User: The target is a PilZ domain-containing protein from Thermodesulfobacteriota.

Target sequence: MTEKRHYERVRFVEQAQVHCGDNIYSCMVTDISLKGCLLEFEQENLEQLCSDQSCEITLQLKGSDIVLRFEANTTHTHLHTVGFQFKSMPPESMTHLRRLLELNTGNPEEIDRELNYMMKQFMH

Starting binder: MKAKLRFFKTKKGVNVWLEVERENGERVMHNLGVDVPSENSEPLGLKKEHYDRLKAIYDWLIEGGEPVYEEALEKLEELMEKIKKQ

Structure prediction before any mutation:
Amino acid sequence: MTEKRHYERVRFVEQAQVHCGDNIYSCMVTDISLKGCLLEFEQENLEQLCSDQSCEITLQLKGSDIVLRFEANTTHTHLHTVGFQFKSMPPESMTHLRRLLELNTGNPEEIDRELNYMMKQFMH
Amino acid sequence: MKAKLRFFKTKKGVNVWLEVERENGERVMHNLGVDVPSENSEPLGLKKEHYDRLKAIYDWLIEGGEPVYEEALEKLEELMEKIKKQ
Repeated sequence: MTEKRHYERVRFVEQAQVHCGDNIYSCMVTDISLKGCLLEFEQENLEQLCSDQSCEITLQLKGSDIVLRFEANTTHTHLHTVGFQFKSMPPESMTHLRRLLELNTGNPEEIDRELNYMMKQFMH
Repeated sequence: MKAKLRFFKTKKGVNVWLEVERENGERVMHNLGVDVPSENSEPLGLKKEHYDRLKAIYDWLIEGGEPVYEEALEKLEELMEKIKKQ
């Protein structure tokens, strides 16, 4: 019995930018999942990132025009590495993130989630 | 405004997100901070410890006062009932 259906954290190295308050940081994504990511920075003055501060993360996929955008909070800071938990994102970013995780996990069929696809919301 | 719950299976269980479409057509997915563990490959693995989180989402949707959330509410009620039956 094997249970390989998960969007788990994968090692993924790509350039990213983080916008927190008035500051913009260039960094590298080192690990990413559905719920968050680990970013590695060259600077050491990362103590300015507060745990309650909402940041915008922009990830440009190399070799394409695809840009993933996330709103995230910091969860952990250690040396040059900062962990982020995703709060929100455009659905397009979720679609691309899921595809990225599928390509890096090697478990394609369990990633197509549609537990609840019947929900319909109407607004006037 | 329209809203739909989205469920994504992970190694730790099922992540619950709320997809919202605003009147201007913009769509945003919000992480509701709820993980429902999966115990096996068939049914959604729900534990009693998840009840409070599902109920918080349910109450939050009710407070929104939007009738378009009815299907999401029904699904949340179904999940909460399954937990109570365990």

Expert: Every structure and binding outcome here is a computed prediction, not a measurement.

User: The first step is E19Q, where the binder's Glu19 grazes the target's Pro91. Is it worth synthesizing for tighter predicted binding?

Expert: Probably not; predicted binding looks unchanged. The variant has no reliably modelled pose, so contacts can't explain why. The starting design remains the reference.

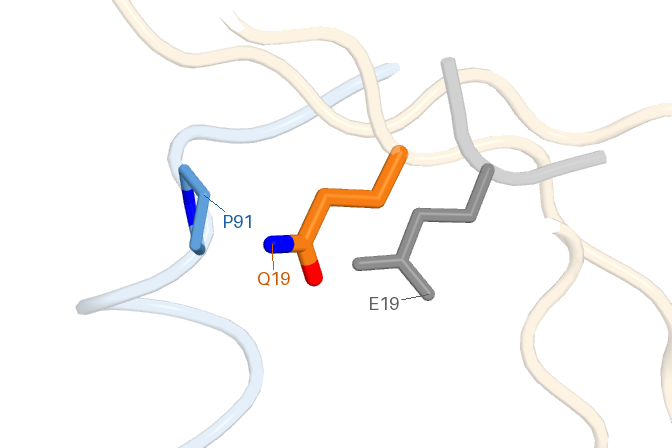
E19Q near the target's Pro91, with the old side chain gray, the new one orange and target residues blue. Here and below, any dashes link polar atoms that lie close in one sampled model; the text goes by what most predictions agree on, which may be fewer bonds.

User: Does M1F+K2S+K9E+V28W disrupt association? The binder's Met1 and Lys2 have no steady contacts. Lys9 meets the target's Arg5 and forms a backbone hydrogen bond with its Tyr7, while Val28 brushes target Ser88, Met89 and Pro91.

Expert: Yes, association is predicted to weaken, and the swaps are dropped. No dependable pose emerges, and none of the four can be singled out.

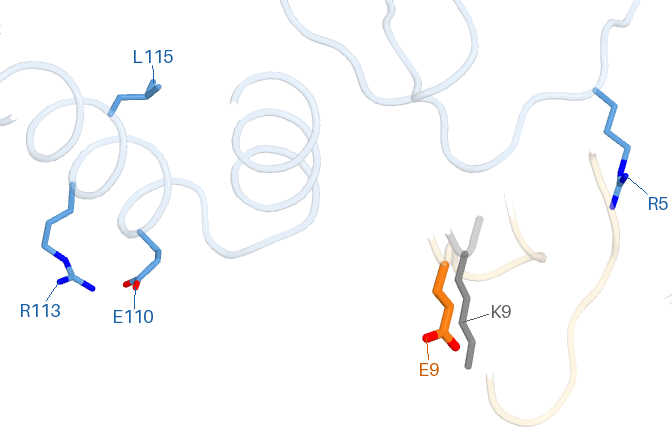
K9E with the target's Arg5, Glu110, Arg113 and Leu115.

User: Should I worry about V14L+W17F+L44S+E71D? Binder Trp17 rests against target Met89 and Met94, Val14 grazes target Leu115, and Leu44 and Glu71 lack steady partners.

Expert: Yes, binding is predicted to worsen, so the reference stands. The pose is uncertain. Phenylalanine may cover the two methionines less fully than tryptophan, but that swap isn't tested alone.

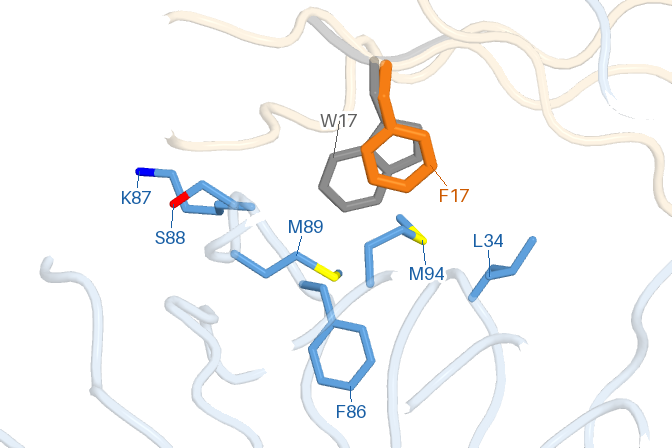
W17F with the target's Leu34, Met89 and Met94.

User: Binder Arg6 sits on the first strand, near target Arg98. Should I expect R6Q to leave binding intact or change it?

Expert: Expect a large change for the better, and this becomes the reference. Gln6 only brushes target Met119, but the binder shifts, bringing its Leu5, Leu44 and Tyr51 against target Phe122. Removing repulsion between two positive charges probably permits this fit.

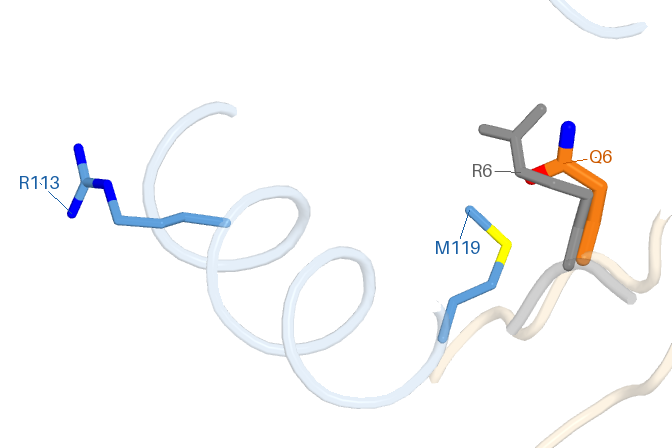
R6Q with the target's Arg113 and Met119.

User: Any benefit from F8V+K9N+M29I+E42K? Binder Phe8 lies against target Leu34, Met94 and Arg98, and Lys9 meets target His6 and Tyr7. Met29 pairs backbones with target Met89 and covers Pro91 and Met94, while Glu42 grazes target Met118.

Expert: None. It's a large predicted liability and is dropped. No pose is trustworthy. Short, branched replacements for Phe8 and Met29 may leave hydrophobic surface uncovered, though their effects can't be separated.

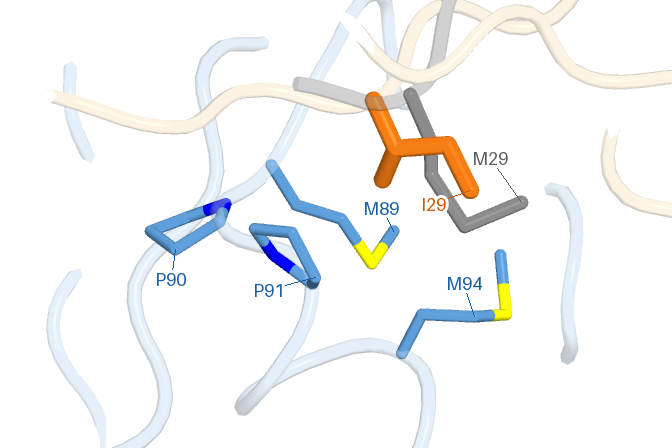
M29I with the target's Met89, Pro90, Pro91 and Met94.

User: Is K12D+P43Y+L44F+K82E predicted to bind more tightly than the reference? In a binder loop, Leu44 touches target Met118 and Phe122, and Pro43 grazes Met118. Lys12 and Lys82 have no steady contacts.

Expert: Yes, predicted binding is tighter, and all four swaps carry forward. Phe44 keeps both partners and adds target Gln121, Asp12 brushes target Lys35, and Tyr43 and Glu82 hold no contact. The larger ring may help, but it isn't isolated, and contacts with target Met94, Met119 and Phe122 are lost elsewhere.

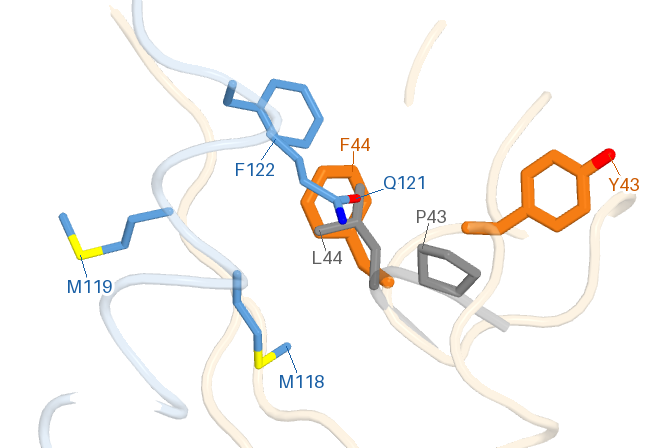
L44F and P43Y with the target's Met118, Met119, Gln121 and Phe122.

User: Is M29F worth making? Binder Met29, on the third strand, still bonds to target Met89's backbone and covers Pro91 and Met94.

Expert: No, it's predicted to bind far worse and isn't kept. Phe29 retains those contacts, while binder Phe8 loses target Leu115. That hardly explains so large a drop; a rigid ring may fit less well than flexible methionine.

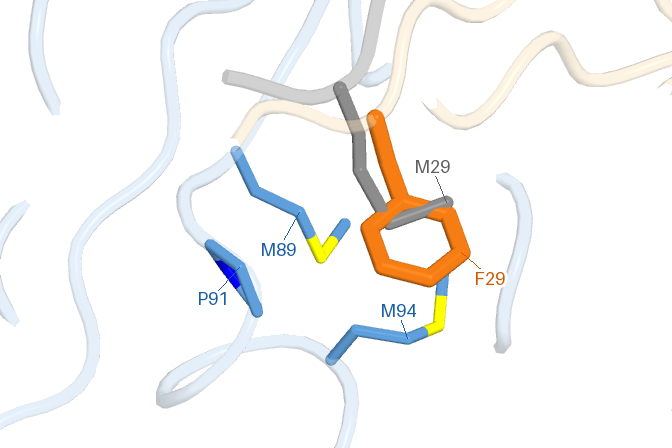
M29F with the target's Met89, Pro91 and Met94.

User: Does Q6K+F7R+F8W+F44E disrupt association? Binder Gln6 grazes target Met119, and Phe7 touches target Phe122. Phe8 meets target Leu34, Arg98 and Leu115, and Phe44 meets target Met118, Gln121 and Phe122.

Expert: Yes, predicted association weakens, so the reference stays. Lys6 touches Met119, Arg7 keeps Phe122, Trp8 trades Arg98 for target Tyr7, and Glu44 merely brushes Gln121. Lost hydrophobic contact and renewed positive charge at position 6 are both plausible causes.

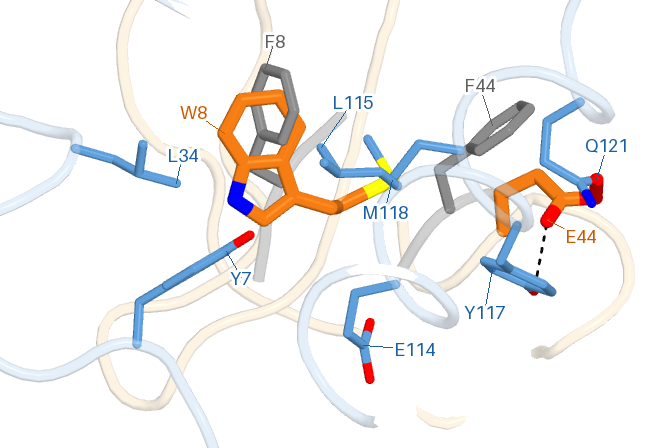
F8W and F44E with the target's Tyr7, Leu34, Leu115, Met118 and Gln121.

User: Should I worry about V16I+P37E+G64E+P67E? None of these binder residues steadily touches the target.

Expert: No, they should enhance predicted binding, and this becomes the reference. The new residues make no steady contacts either, and binder Lys11 loses target His6. Contacts don't explain the gain; effects on the binder's fold or overall charge are possible.

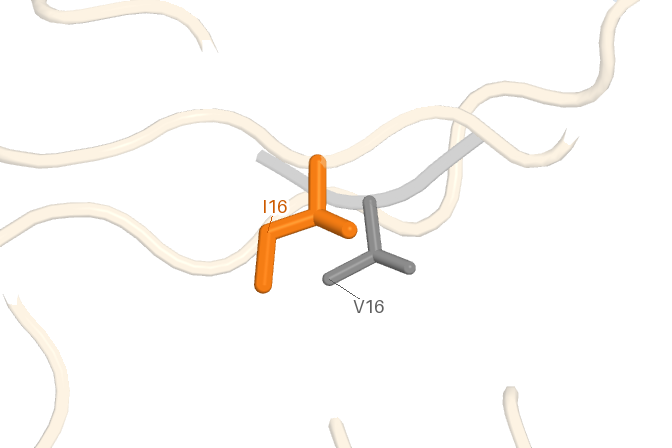
V16I, with no target residue close enough to draw.

User: Would Q6W+M29F+F44S+I62K leave binding intact? Binder Gln6 now has no steady partner, Met29 has its usual contacts, Phe44 grazes target Gln121 and Phe122, and Ile62 touches target His124.

Expert: The prediction is a large change for the worse, and it's discarded. Trp6 reaches target Leu115 and Met119, Ser44 hydrogen-bonds to Gln121, and Phe29 keeps methionine's contacts. Lys62 loses His124, binder Phe8 loses target Arg98, and binder Arg27's salt bridge to target Glu92 breaks. M29F, unfavorable alone, probably contributes.

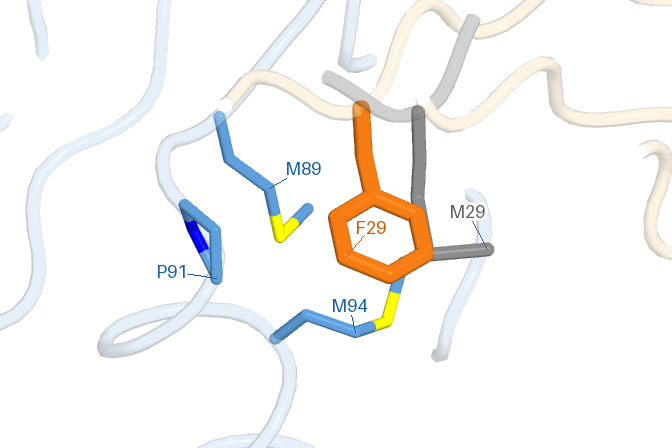
M29F with the target's Met89, Pro91 and Met94.

User: Any benefit from K11P? This binder loop lysine just brushes target Glu8.

Expert: No predicted benefit, no harm, and the reference stays. Pro11 settles against Glu8 and the pose shifts, suggesting the lysine's charge contributes little.

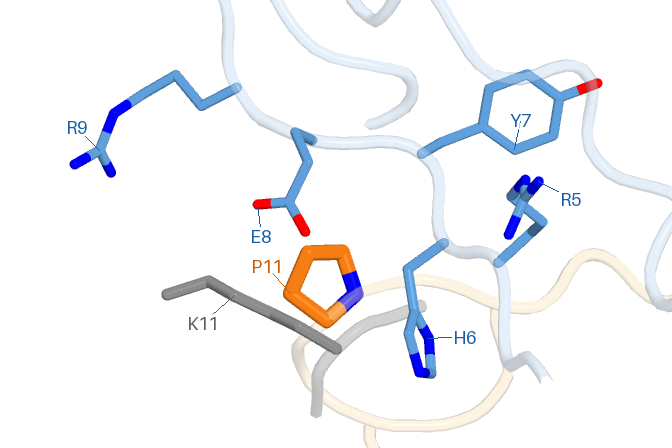
K11P with the target's Arg5, His6, Tyr7, Glu8 and Arg9.

User: Is T10L expected to bind more tightly than the reference? Binder Thr10, in the same loop, has no steady contact.

Expert: No, predicted binding is essentially unchanged, so it isn't kept. Leu10 meets target Lys35, but binder Asp35 loses its salt bridge to that lysine. The two effects may cancel.

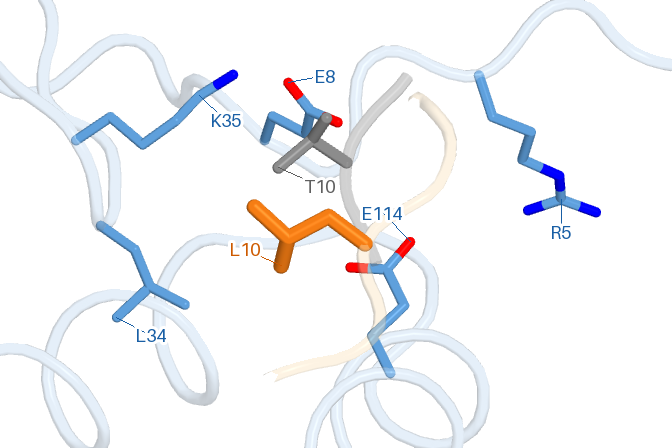
T10L with the target's Arg5, Glu8, Leu34 and Lys35.

User: Is M29P worth synthesizing? Binder Met29 supplies the backbone bond to target Met89 and the contacts with Pro91 and Met94.

Expert: No, predicted binding is far worse, and the swap is rejected. No reliable pose is found. Proline lacks a backbone NH and distorts strands, so it probably spoils the pairing as well as losing methionine's reach.

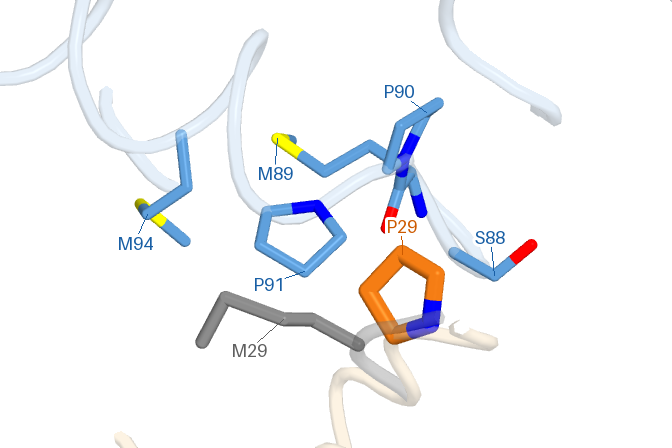
M29P laid onto the earlier design's pose, with the target's Ser88, Met89, Pro91 and Met94.

User: Does N15Q+V28T+M29V+I62H disrupt association? Besides Met29's contacts, binder Asn15 touches target Lys35, Val28 grazes target Ser88, Met89 and Pro91, and Ile62 touches target His124.

Expert: Yes, severely in the prediction, so the reference holds. Gln15, Thr28 and His62 keep their partners, and binder Phe44 gains target Lys120. Val29 keeps the backbone bond and Pro91 but misses Met94, making its shortness a plausible, though not isolated, cause.

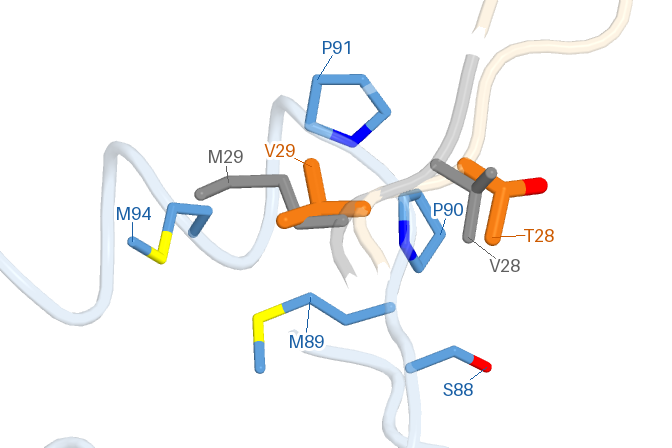
M29V and V28T with the target's Ser88, Met89, Pro91 and Met94.

User: Should I worry about K4R+Q6R+F8W+E63V? Binder Lys4 brushes target Phe122, Phe8 lies against target Leu34 and Arg98, and Gln6 and Glu63 lack steady contacts.

Expert: Yes, binding is predicted to worsen greatly, and the swaps are dropped. The pose shifts: Arg4 forms a salt bridge with target Glu114, and Arg6 with both Asp112 and Glu114. Trp8 trades Leu34 for target Met94 and Asp112, and Val63 touches nothing. Arg6 again sits near Arg98, so repulsion may contribute despite the new bridges.

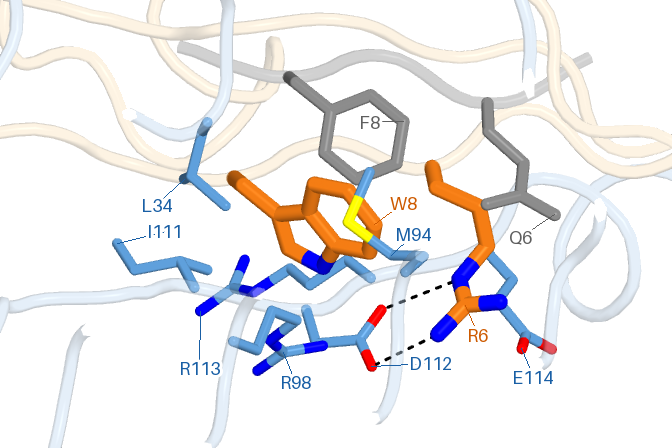
F8W and Q6R with the target's Leu34, Met94, Arg98, Asp112 and Glu114.

User: Would M29Q+H30D+F44W+I62V leave binding intact? Binder Met29 has the same contacts, His30 grazes target Lys87 and Ser88, Phe44 grazes target Gln121 and Phe122, and Ile62 meets target His124.

Expert: Expect a large change for the worse, leaving the reference in place. The pose can't be modelled with confidence. Polar glutamine may suit Pro91 and Met94 poorly, but the other swaps could also matter.

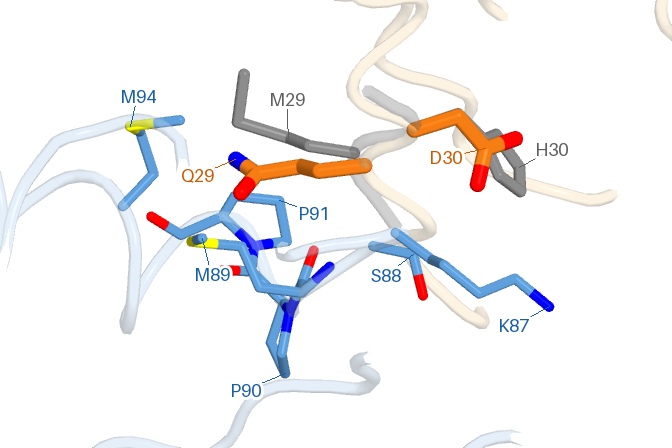
M29Q and H30D laid onto the earlier design's pose, with the target's Lys87, Ser88, Met89, Pro91 and Met94.

User: Any benefit from F7L+K9E+R27Y+K55P? Binder Phe7 and Lys55 touch target Phe122, and Lys9 brushes target Arg5, Tyr7 and Glu114. Arg27 touches target Pro91 and forms a salt bridge with Glu92.

Expert: None; it's a large predicted liability and isn't kept. Leu7 and Pro55 both lose Phe122, with Leu7 only grazing target Met118. Tyr27 keeps Pro91 without the bridge, Glu9 meets target His6, and binder Phe8 regains target Met94. The losses could add up, and proline may also distort the binder's first helix.

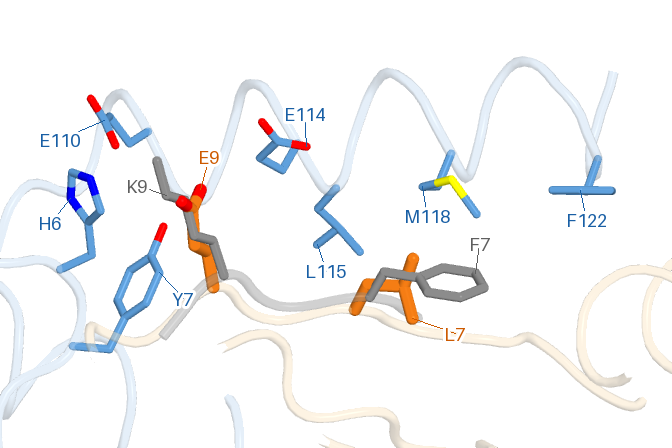
K9E and F7L with the target's His6, Tyr7, Glu114, Met118 and Phe122.

User: Is F8T predicted to bind more tightly than the reference? Binder Phe8, on the first strand, rests against target Leu34 and Arg98.

Expert: No, predicted binding is far weaker, and the reference stays. The pose shifts, and Thr8 only grazes target Arg113 and Glu114. A small polar side chain probably can't replace the ring's contact with leucine and arginine.

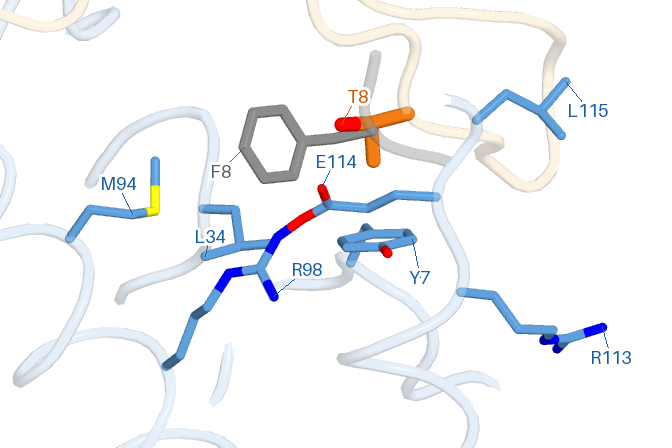
F8T with the target's Leu34, Arg98, Arg113 and Glu114.

User: Which design is best overall, and what does this target want?

Expert: The best carries R6Q, K12D+P43Y+L44F+K82E and V16I+P37E+G64E+P67E. It's predicted to bind far better than the start, with a confidently modelled interface.

Final binder: MKAKLQFFKTKDGVNIWLEVERENGERVMHNLGVDVESENSEYFGLKKEHYDRLKAIYDWLIEEGEEVYEEALEKLEELMEEIKKQ

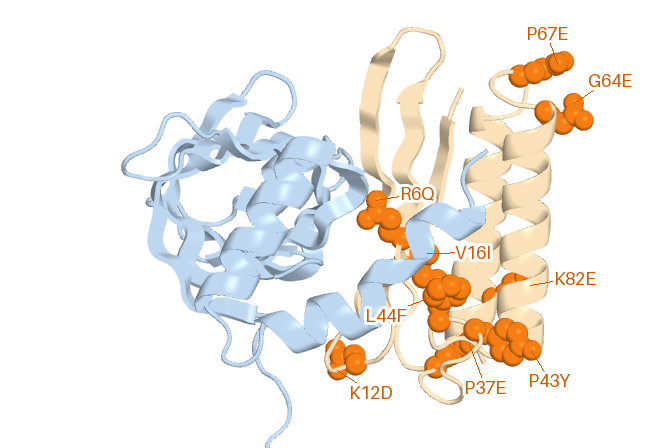
The final complex, with the target pale blue, the binder pale orange and side chains that differ from the start as orange spheres.

The predictions favor a binder strand whose residues 29 and 31 pair with the backbone of target Met89 and Lys87. Position 29 favors flexible, hydrophobic methionine over target Pro91 and Met94, with binder Trp17 alongside. Position 8 favors phenylalanine against target Leu34 and Arg98, and position 6 favors neutral glutamine over arginine.

The modelled interface also surrounds target Phe122 with binder Leu5, Phe7, Tyr51, Lys55 and Tyr58, and sets binder Ile62 against target His124. Salt bridges join binder Arg27 to target Glu92 and binder Asp35 to target Lys35. These roles are less certain, since none of these binder residues is swapped alone.

The predictions argue against positive charge near target Arg98, a small polar residue at binder position 8, and replacing binder Met29, most clearly with phenylalanine or proline. Binder loop positions 10 and 11 look tolerant, but new contacts there bring no predicted gain.